# Side-chain swaps in a nanobody against a DUF1877 family protein

Our target is a DUF1877 family protein from the Terrabacteria group.

Target sequence: MATLMDLVAGETRDIVLAVSVDDVAGLSDPGRFVAHLPLGAGLDPTWLDLFSEACRIVTGSMEPPDFLDARRELDGGADLGERTIERVDRVWVEAVARVSDREVDRVAGRWIDLLDDEFGELPREEKPWIRELAGDLVTFARSARSAPDVLFAWSI

Starting nanobody, numbered sequentially along the chain: QVQLQESGGGLVQAGGSLRLSCAASGRTDSLVYMGWFRQAPGKEREFVAAVSGSSGSTYYADSVKGRFTISRDNAKNTVFLQMNSLKPEDTAVYYCAGMTSYGFVGNAETYDYWGKGTQVTVSS

The predicted pose of the binder on its target:
């Protein structure tokens, strides 16, 4: 079972085309897309809802909203076979981008606590990459400010 | 799109050392993690170590922590596993693996590319 998730910042049509032809490696090409975060198998969108909650707890803000509430359908339906493509609301992107460098480690720690509560204690060897991913989510959001669109491509 | 080739396996006496290499070619810029798994006869493939492509952060199974060191070269296309204080229990085929996304580094199912393996045999 492969839950494939990608966050991509760039031109809407270019992202949709790359996903539609299953050009996953091309999503990481900086000449084609502003930013790409490959979230891979074994994760699901609930992880990003918990990340959003961690941001709110640490920053004391009402933003970002849960990721579920920040996803929008594309015009004409974006069901491309095994993958669904959704637009990520700019409110979510901007709120994540505003997490300060000083706050990122605390967000990562709270995110791990929330994940442990939701799914049971994660193995110790898995926690450092989750900390790295928290930083990379913030970096992605900061880069995405300059992009025409931010899309979420996923399948279960 | 990515090819992985292990080298450096062989026969070594208990307490000895061995260094494995894994050369990556193709779309190596797509690799988020590279790592090592091992499989002894009749057992499931188990996680040994991994290294992040971007940060250089390292991850180890408890059974090898303190004895094995994973590292990358400056070009980031080759990964090494320095194995010290080897025990007969370390005898296995060692596989290099590559992962194109974030995910559970200790779970073989998350790795997209695999080498053919190199035999390590530790005699007592």
């Amino acid at each position: 079972m492969a839950t494939l998730m990608d966050l991509v910042a760039g031109e809407t049509r270019d992202i949709v085309l790359a996903v539609s032809v299953d050009d996953v490696a091309g999503l990481s090409d900086p000449g084609r897309f502003v930013a790409h975060l490959p979230l891979g198998a074994g994760l699901d969108p609930t992880w990003l809802d918990l990340f959003s909650e961690a941001c709110r707890i640490v920053t004391g803000s009402m933003e970002p909203p849960d990721f579920l509430d920040a996803r929008r359908e594309l015009d004409g339906g974006a069901d491309l076979g095994e993958r669904t493509i959704e637009r990520v609301d700019r409110v979510w992107v901007e709120a994540v981008a505003r997490v300060s460098d000083r706050e990122v480690d605390r967000v990562a720690g709270r995110w791990i606590d929330l994940l442990d509560d939701e799914f049971g204690e994660l193995p110790r060897e898995e926690k450092p990459w989750i900390r790295e991913l928290a930083g990379d989510l913030v970096t992605f959001a900061r880069s995405a400010r300059s992009a025409p669109d931010v899309l979420f491509a996923w399948s279960i | 799109q990515v090819q992985l080739q292990e080298s450096g396996g062989g026969l070594v006496q208990a307490g000895g050392s061995l260094r494995l290499s894994c050369a990556a070619s193709g779309r190596t810029d797509s690799l988020v993690y590279m790592g090592w798994f091992r499989q002894a006869p009749g057992k499931e493939r188990e996680f040994v170590a991994a290294v992040s492509g971007s940060s250089g952060s390292t991850y180890y199974a408890d059974s090898v922590k303190g004895r094995f060191t994973i590292s990358r070269d400056n070009a980031k296309n080759t990964v090494f596993l320095q194995m010290n204080s080897l025990k007969p229990e370390d005898t296995a085929v060692y596989y290099c693996a590559g992962m194109t996304s974030y995910g559970f580094v200790g779970n073989a199912e998350t790795y997209d590319y695999w080498g053919k393996g190199t035999q390590v045999t530790v005699s007592s």

Every structure and change in binding here is a computational prediction, not an experimental observation.

1. If the binder is given Y33→W, it is predicted to bind the target worse. Y33, in CDR1, rests against the target's W129. The mutant cannot be placed reliably, so we can only suspect that the larger ring fits poorly. We keep tyrosine.

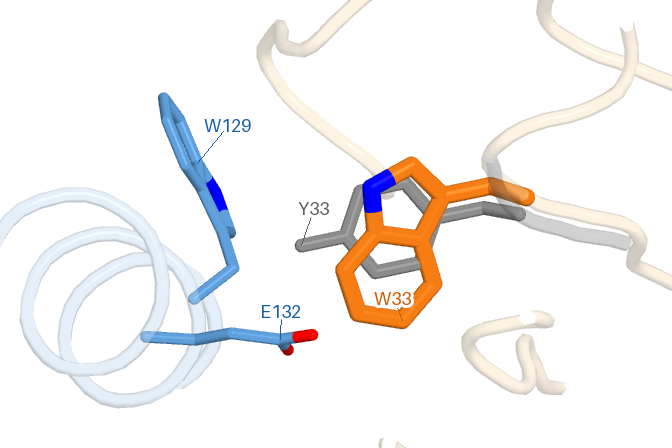
Y33→W beside target W129 and E132, with the old side chain gray, the new one orange and target residues blue. Throughout, dashed lines are the polar contacts of just the one model drawn; some don't hold up in repeat predictions, and the text doesn't count them.

2. With M34→V introduced, the predicted affinity holds about steady. Neither side chain at this CDR1 position keeps contact with the target, which may explain the indifference. Methionine stays.

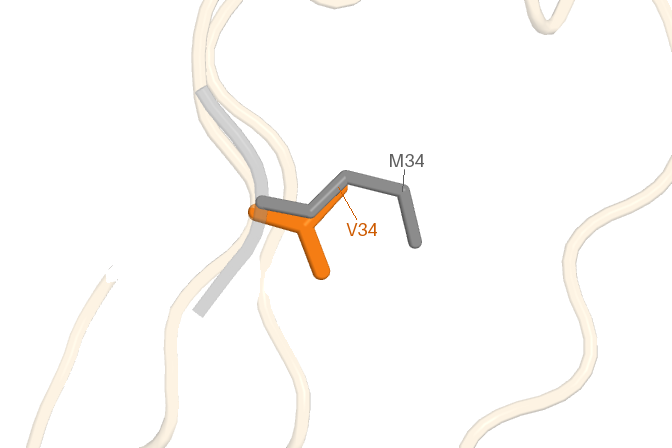
M34→V, with no target residue close enough to draw.

3. If S30→T, V32→Y and T110→S go ahead together, the starting design is expected to be outperformed. In CDR1, V32 only grazes target P38, whereas Y32 packs against it, as aromatic rings often do with proline. Binder position 30 has no lasting contact either way, and 110, in CDR3, still just brushes target A41. Elsewhere, binder Y59 trades a hydrogen bond to target E132 for one to the W129 backbone, while binder S101 and Y102 gain packing on target L39 and E132, respectively. We cannot divide the credit, and all three swaps carry forward.

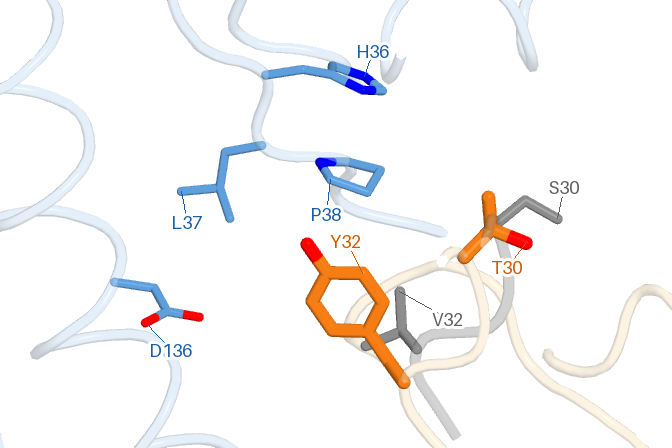
V32→Y and S30→T, with target H36, L37, P38 and D136.

4. Give the binder G103→R, and it is expected to bind far worse. G103, in CDR3, hydrogen-bonds through its backbone to target W129. Arginine yields no trustworthy arrangement; perhaps the loop lies too close to the target to admit a long side chain. We keep glycine.

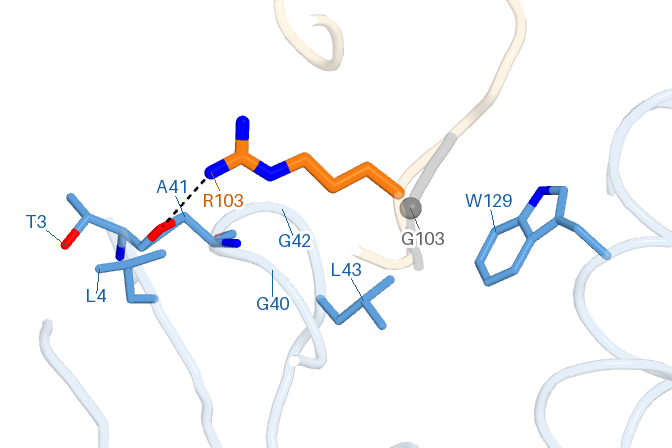
G103→R among target G40, A41, G42, L43 and W129.

5. With F104→R introduced, the computed affinity falls sharply. F104, in CDR3, nestles among target G42, L43, W47, L122, E126 and W129; arginine retains only E126. Binder S55 gains packing on target E132, but binder Y59 loses its packing on W129. A charged group seems ill suited to this largely hydrophobic pocket, and we drop the swap.

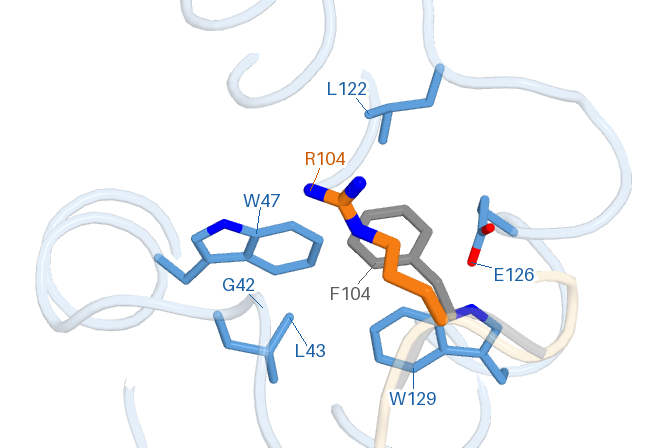
F104→R with target L43, W47, L122, E126 and W129.

6. If G103→W goes ahead, the best design so far is predicted to remain much the better binder. We get no reliable picture of what becomes of glycine's backbone bond to target W129. Two chemically different, bulky replacements now fare alike, suggesting a need for glycine's small size or backbone flexibility.

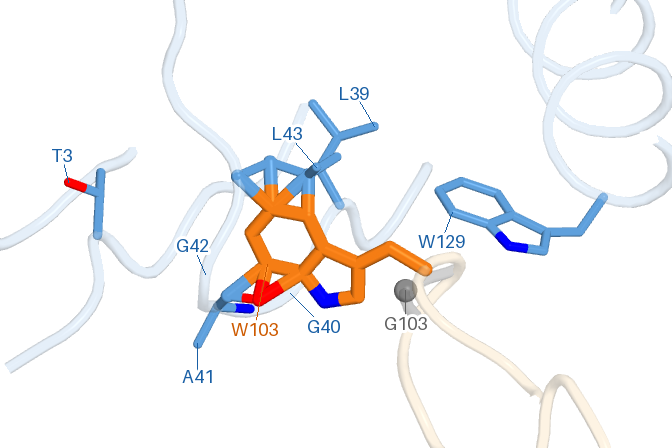
G103→W among target L39, G40, G42, L43 and W129.

7. If the binder is given F104→G, it is predicted to bind far worse. The mutant's placement is uncertain, but glycine has nothing to replace the ring lying against target L43, W47, L122 and W129. Presumably the pocket goes unfilled, so we retain phenylalanine.

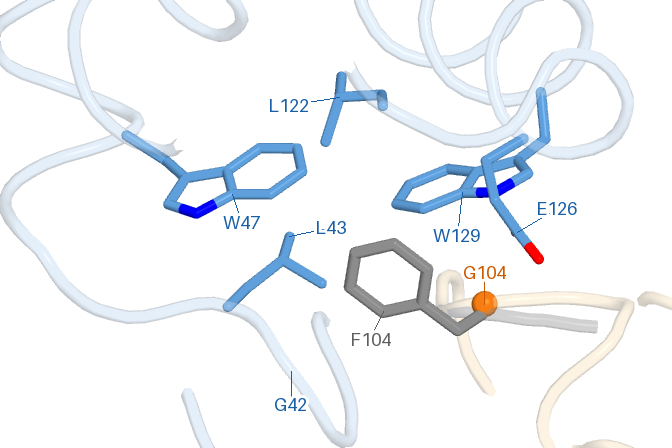
F104→G with target L43, W47, L122 and W129.

8. With Y102→L introduced, the modelled affinity drops steeply. In CDR3, Y102 lies against target L37, W129, E132, L133 and D136, hydrogen-bonds to D136, and pairs backbone to backbone with P38 and G40. Leucine gives no dependable structure. It lacks both ring and hydroxyl, and either loss could matter. Tyrosine stays.

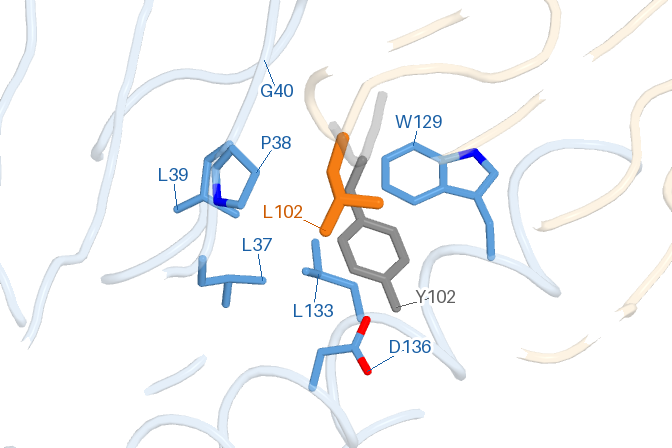
Y102→L with target L37, P38, W129, L133 and D136.

9. If F104→Y goes ahead, the best design so far is expected to remain the stronger binder by a wide margin. Tyrosine still touches target G42, L43, W47 and E126, but loses L122 and W129. The pocket apparently accommodates even an added hydroxyl poorly.

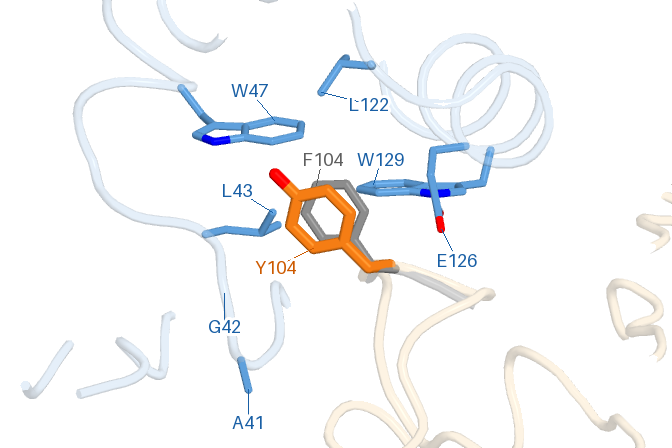
F104→Y with target G42, L43, W47, L122, E126 and W129.

10. Give the binder Y33→F, and it is predicted to bind better. Both rings rest on target W129, so the contacts do not explain the gain. Possibly this spot prefers a compact, nonpolar ring, which would also fit the tryptophan result. We carry F33 forward.

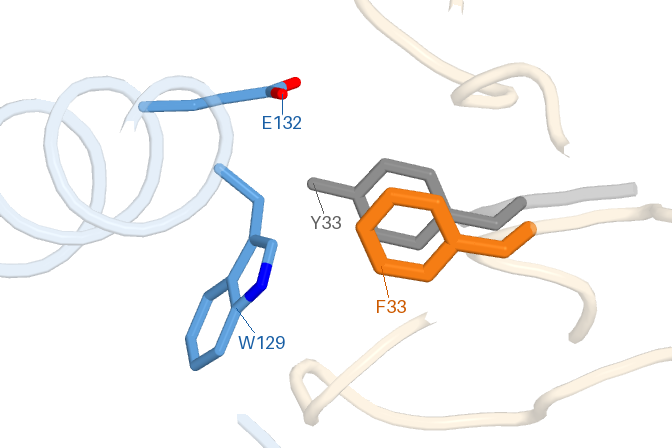
Y33→F beside target W129 and E132.

11. With F104→R, V105→I and E109→L introduced in CDR3, the predicted affinity falls a long way. R104 touches target G42 and E126 but gives up L43, W47 and W129. I105 keeps valine's backbone bond to target E126 and adds packing on W129, while position 109 still only skims target A41. Binder F47 gains contact with target E125, but binder R27 and Y59 lose their bonds to the target backbone. Arginine alone is costly in mutant 5, making it our main suspect, though the other swaps are not tested separately. We keep none.

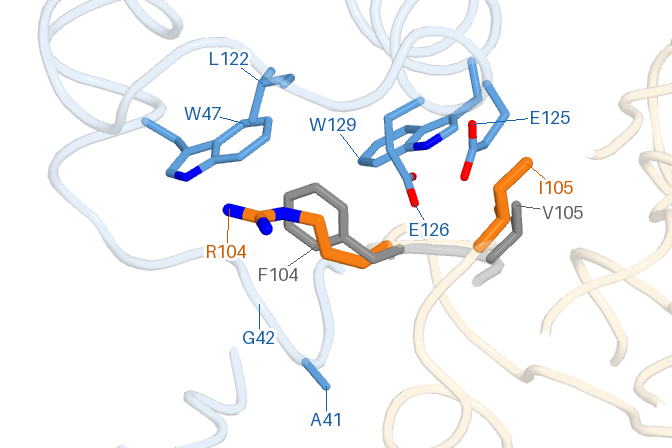
F104→R and V105→I with target G42, W47, E126 and W129.

12. If T30→I goes ahead, the best design so far is expected to be roughly matched. In CDR1, T30 now sits against target A25, and isoleucine does the same, so the hydroxyl seems unimportant. We stay with threonine.

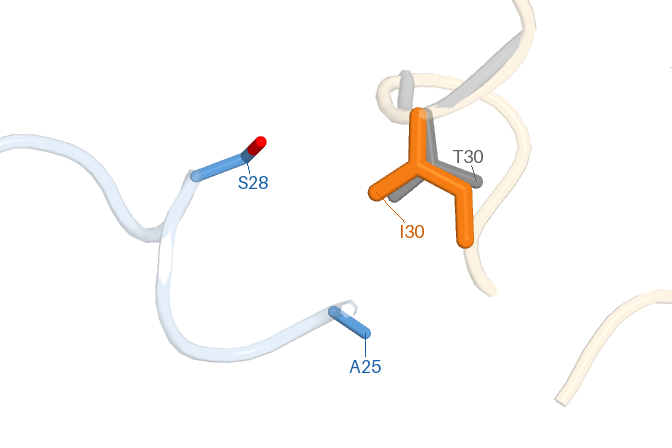
T30→I beside target A25 and S28.

13. If the binder is given R27→P, F33→V and F104→L, it is predicted to bind far worse. In CDR1, proline loses R27's packing on target A25 and its hydrogen bond to that backbone. V33 still touches target W129, while L104 keeps target L43, W47 and E126 but loses W129. Around them, binder Y59 switches its hydrogen bond back to target E132, binder Y102 trades packing on E132 for P38, and binder F47 meets target E125. Thinner packing around W129 is plausible, but we cannot blame a single swap, and we discard all three.

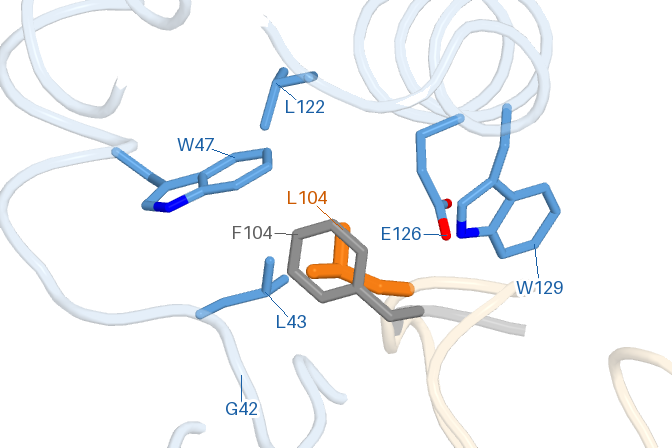
F104→L with target L43, W47, E126 and W129.

14. With G106→S introduced, the computed affinity rises. This CDR3 glycine already hydrogen-bonds through its backbone to target E126. Serine preserves that bond and adds one from its side chain. A small hydroxyl donor suits a carboxylate, which probably explains the gain, and S106 joins the best design so far.

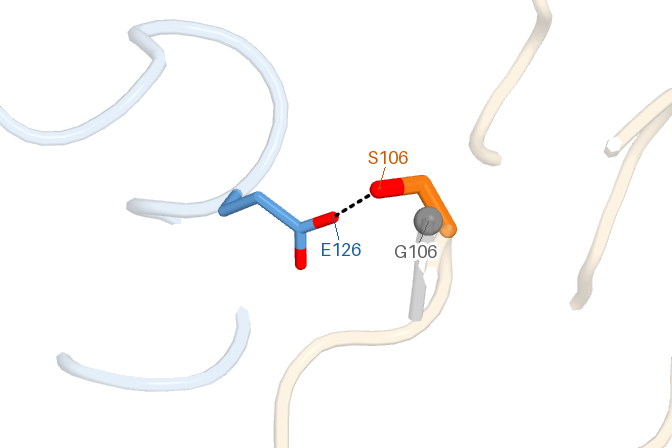
G106→S beside target E126.

15. If Y32→A goes ahead, the best design so far is predicted to remain far the better binder. Alanine loses tyrosine's contact with target P38, and binder Y59 slips off target E125. Here position 32 changes alone, supporting the idea that its ring against proline matters.

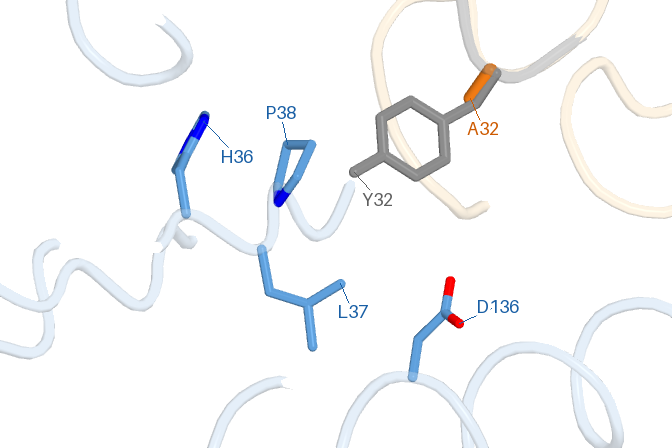
Y32→A with target H36, L37, P38 and D136.

16. Give the binder Y32→R, Y59→L and Y102→I, and it is expected to bind far worse. Beforehand, Y32 covers target P38; Y59, in CDR2, lies along target E125, P128 and W129; and Y102 reaches from target L37 to D136. The mutant has no credible placement, so we cannot trace the loss to any one ring. All three tyrosines stay.

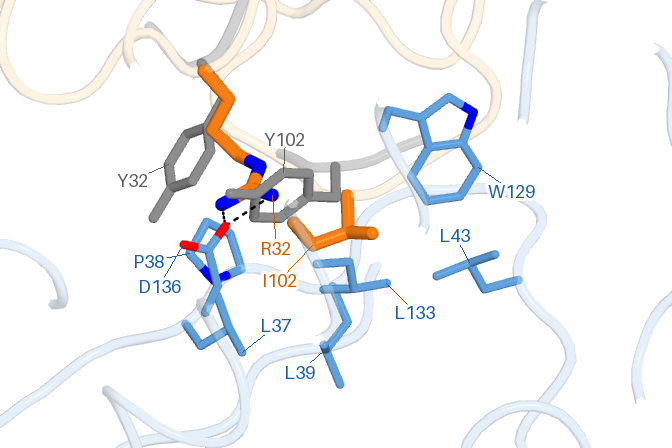
Y102→I and Y32→R with target L37, P38, W129, L133 and D136.

The best design overall is mutant 14, carrying S30→T, V32→Y, Y33→F, G106→S and T110→S. It is predicted to bind far better than the starting nanobody, with a confidently modelled interface.

Final sequence: QVQLQESGGGLVQAGGSLRLSCAASGRTDTLYFMGWFRQAPGKEREFVAAVSGSSGSTYYADSVKGRFTISRDNAKNTVFLQMNSLKPEDTAVYYCAGMTSYGFVSNAESYDYWGKGTQVTVSS

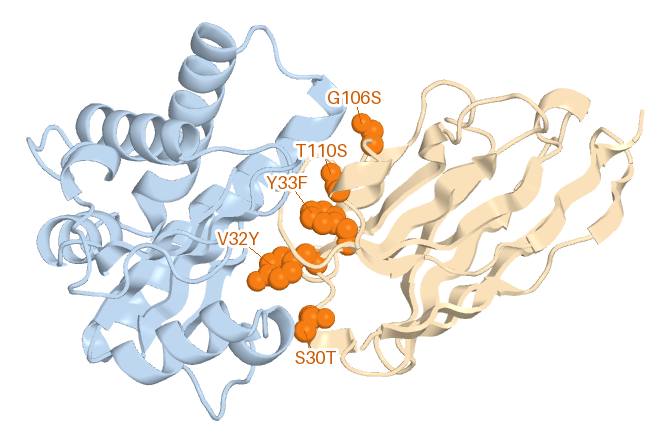
The final complex, with the target pale blue, the binder pale orange and side chains that differ from the start as orange spheres.

So what does this target want? The predictions favor aromatic packing around its W129 and P38. In the binder's CDR3, that means tyrosine at 102 bonding to target D136, glycine at 103, and phenylalanine at 104 in the hydrophobic pocket. The backbone at 105 and 106 holds target E126, helped by serine's hydroxyl at 106. In CDR1, they favor tyrosine at 32 and phenylalanine at 33.

The modelled interface also has binder S52, S54 and S55 bonding to target E132, binder Y59 against target P128 and W129, binder R27 bonding to the target's A25 backbone, and binder K65 in a salt bridge with target E125, though none is tested alone. Binder positions 30 and 34 tolerate the swaps tried. The predictions argue against tryptophan at 33, bulk at 103, removing the rings at 32 or 102, and every replacement tried at 104, even tyrosine.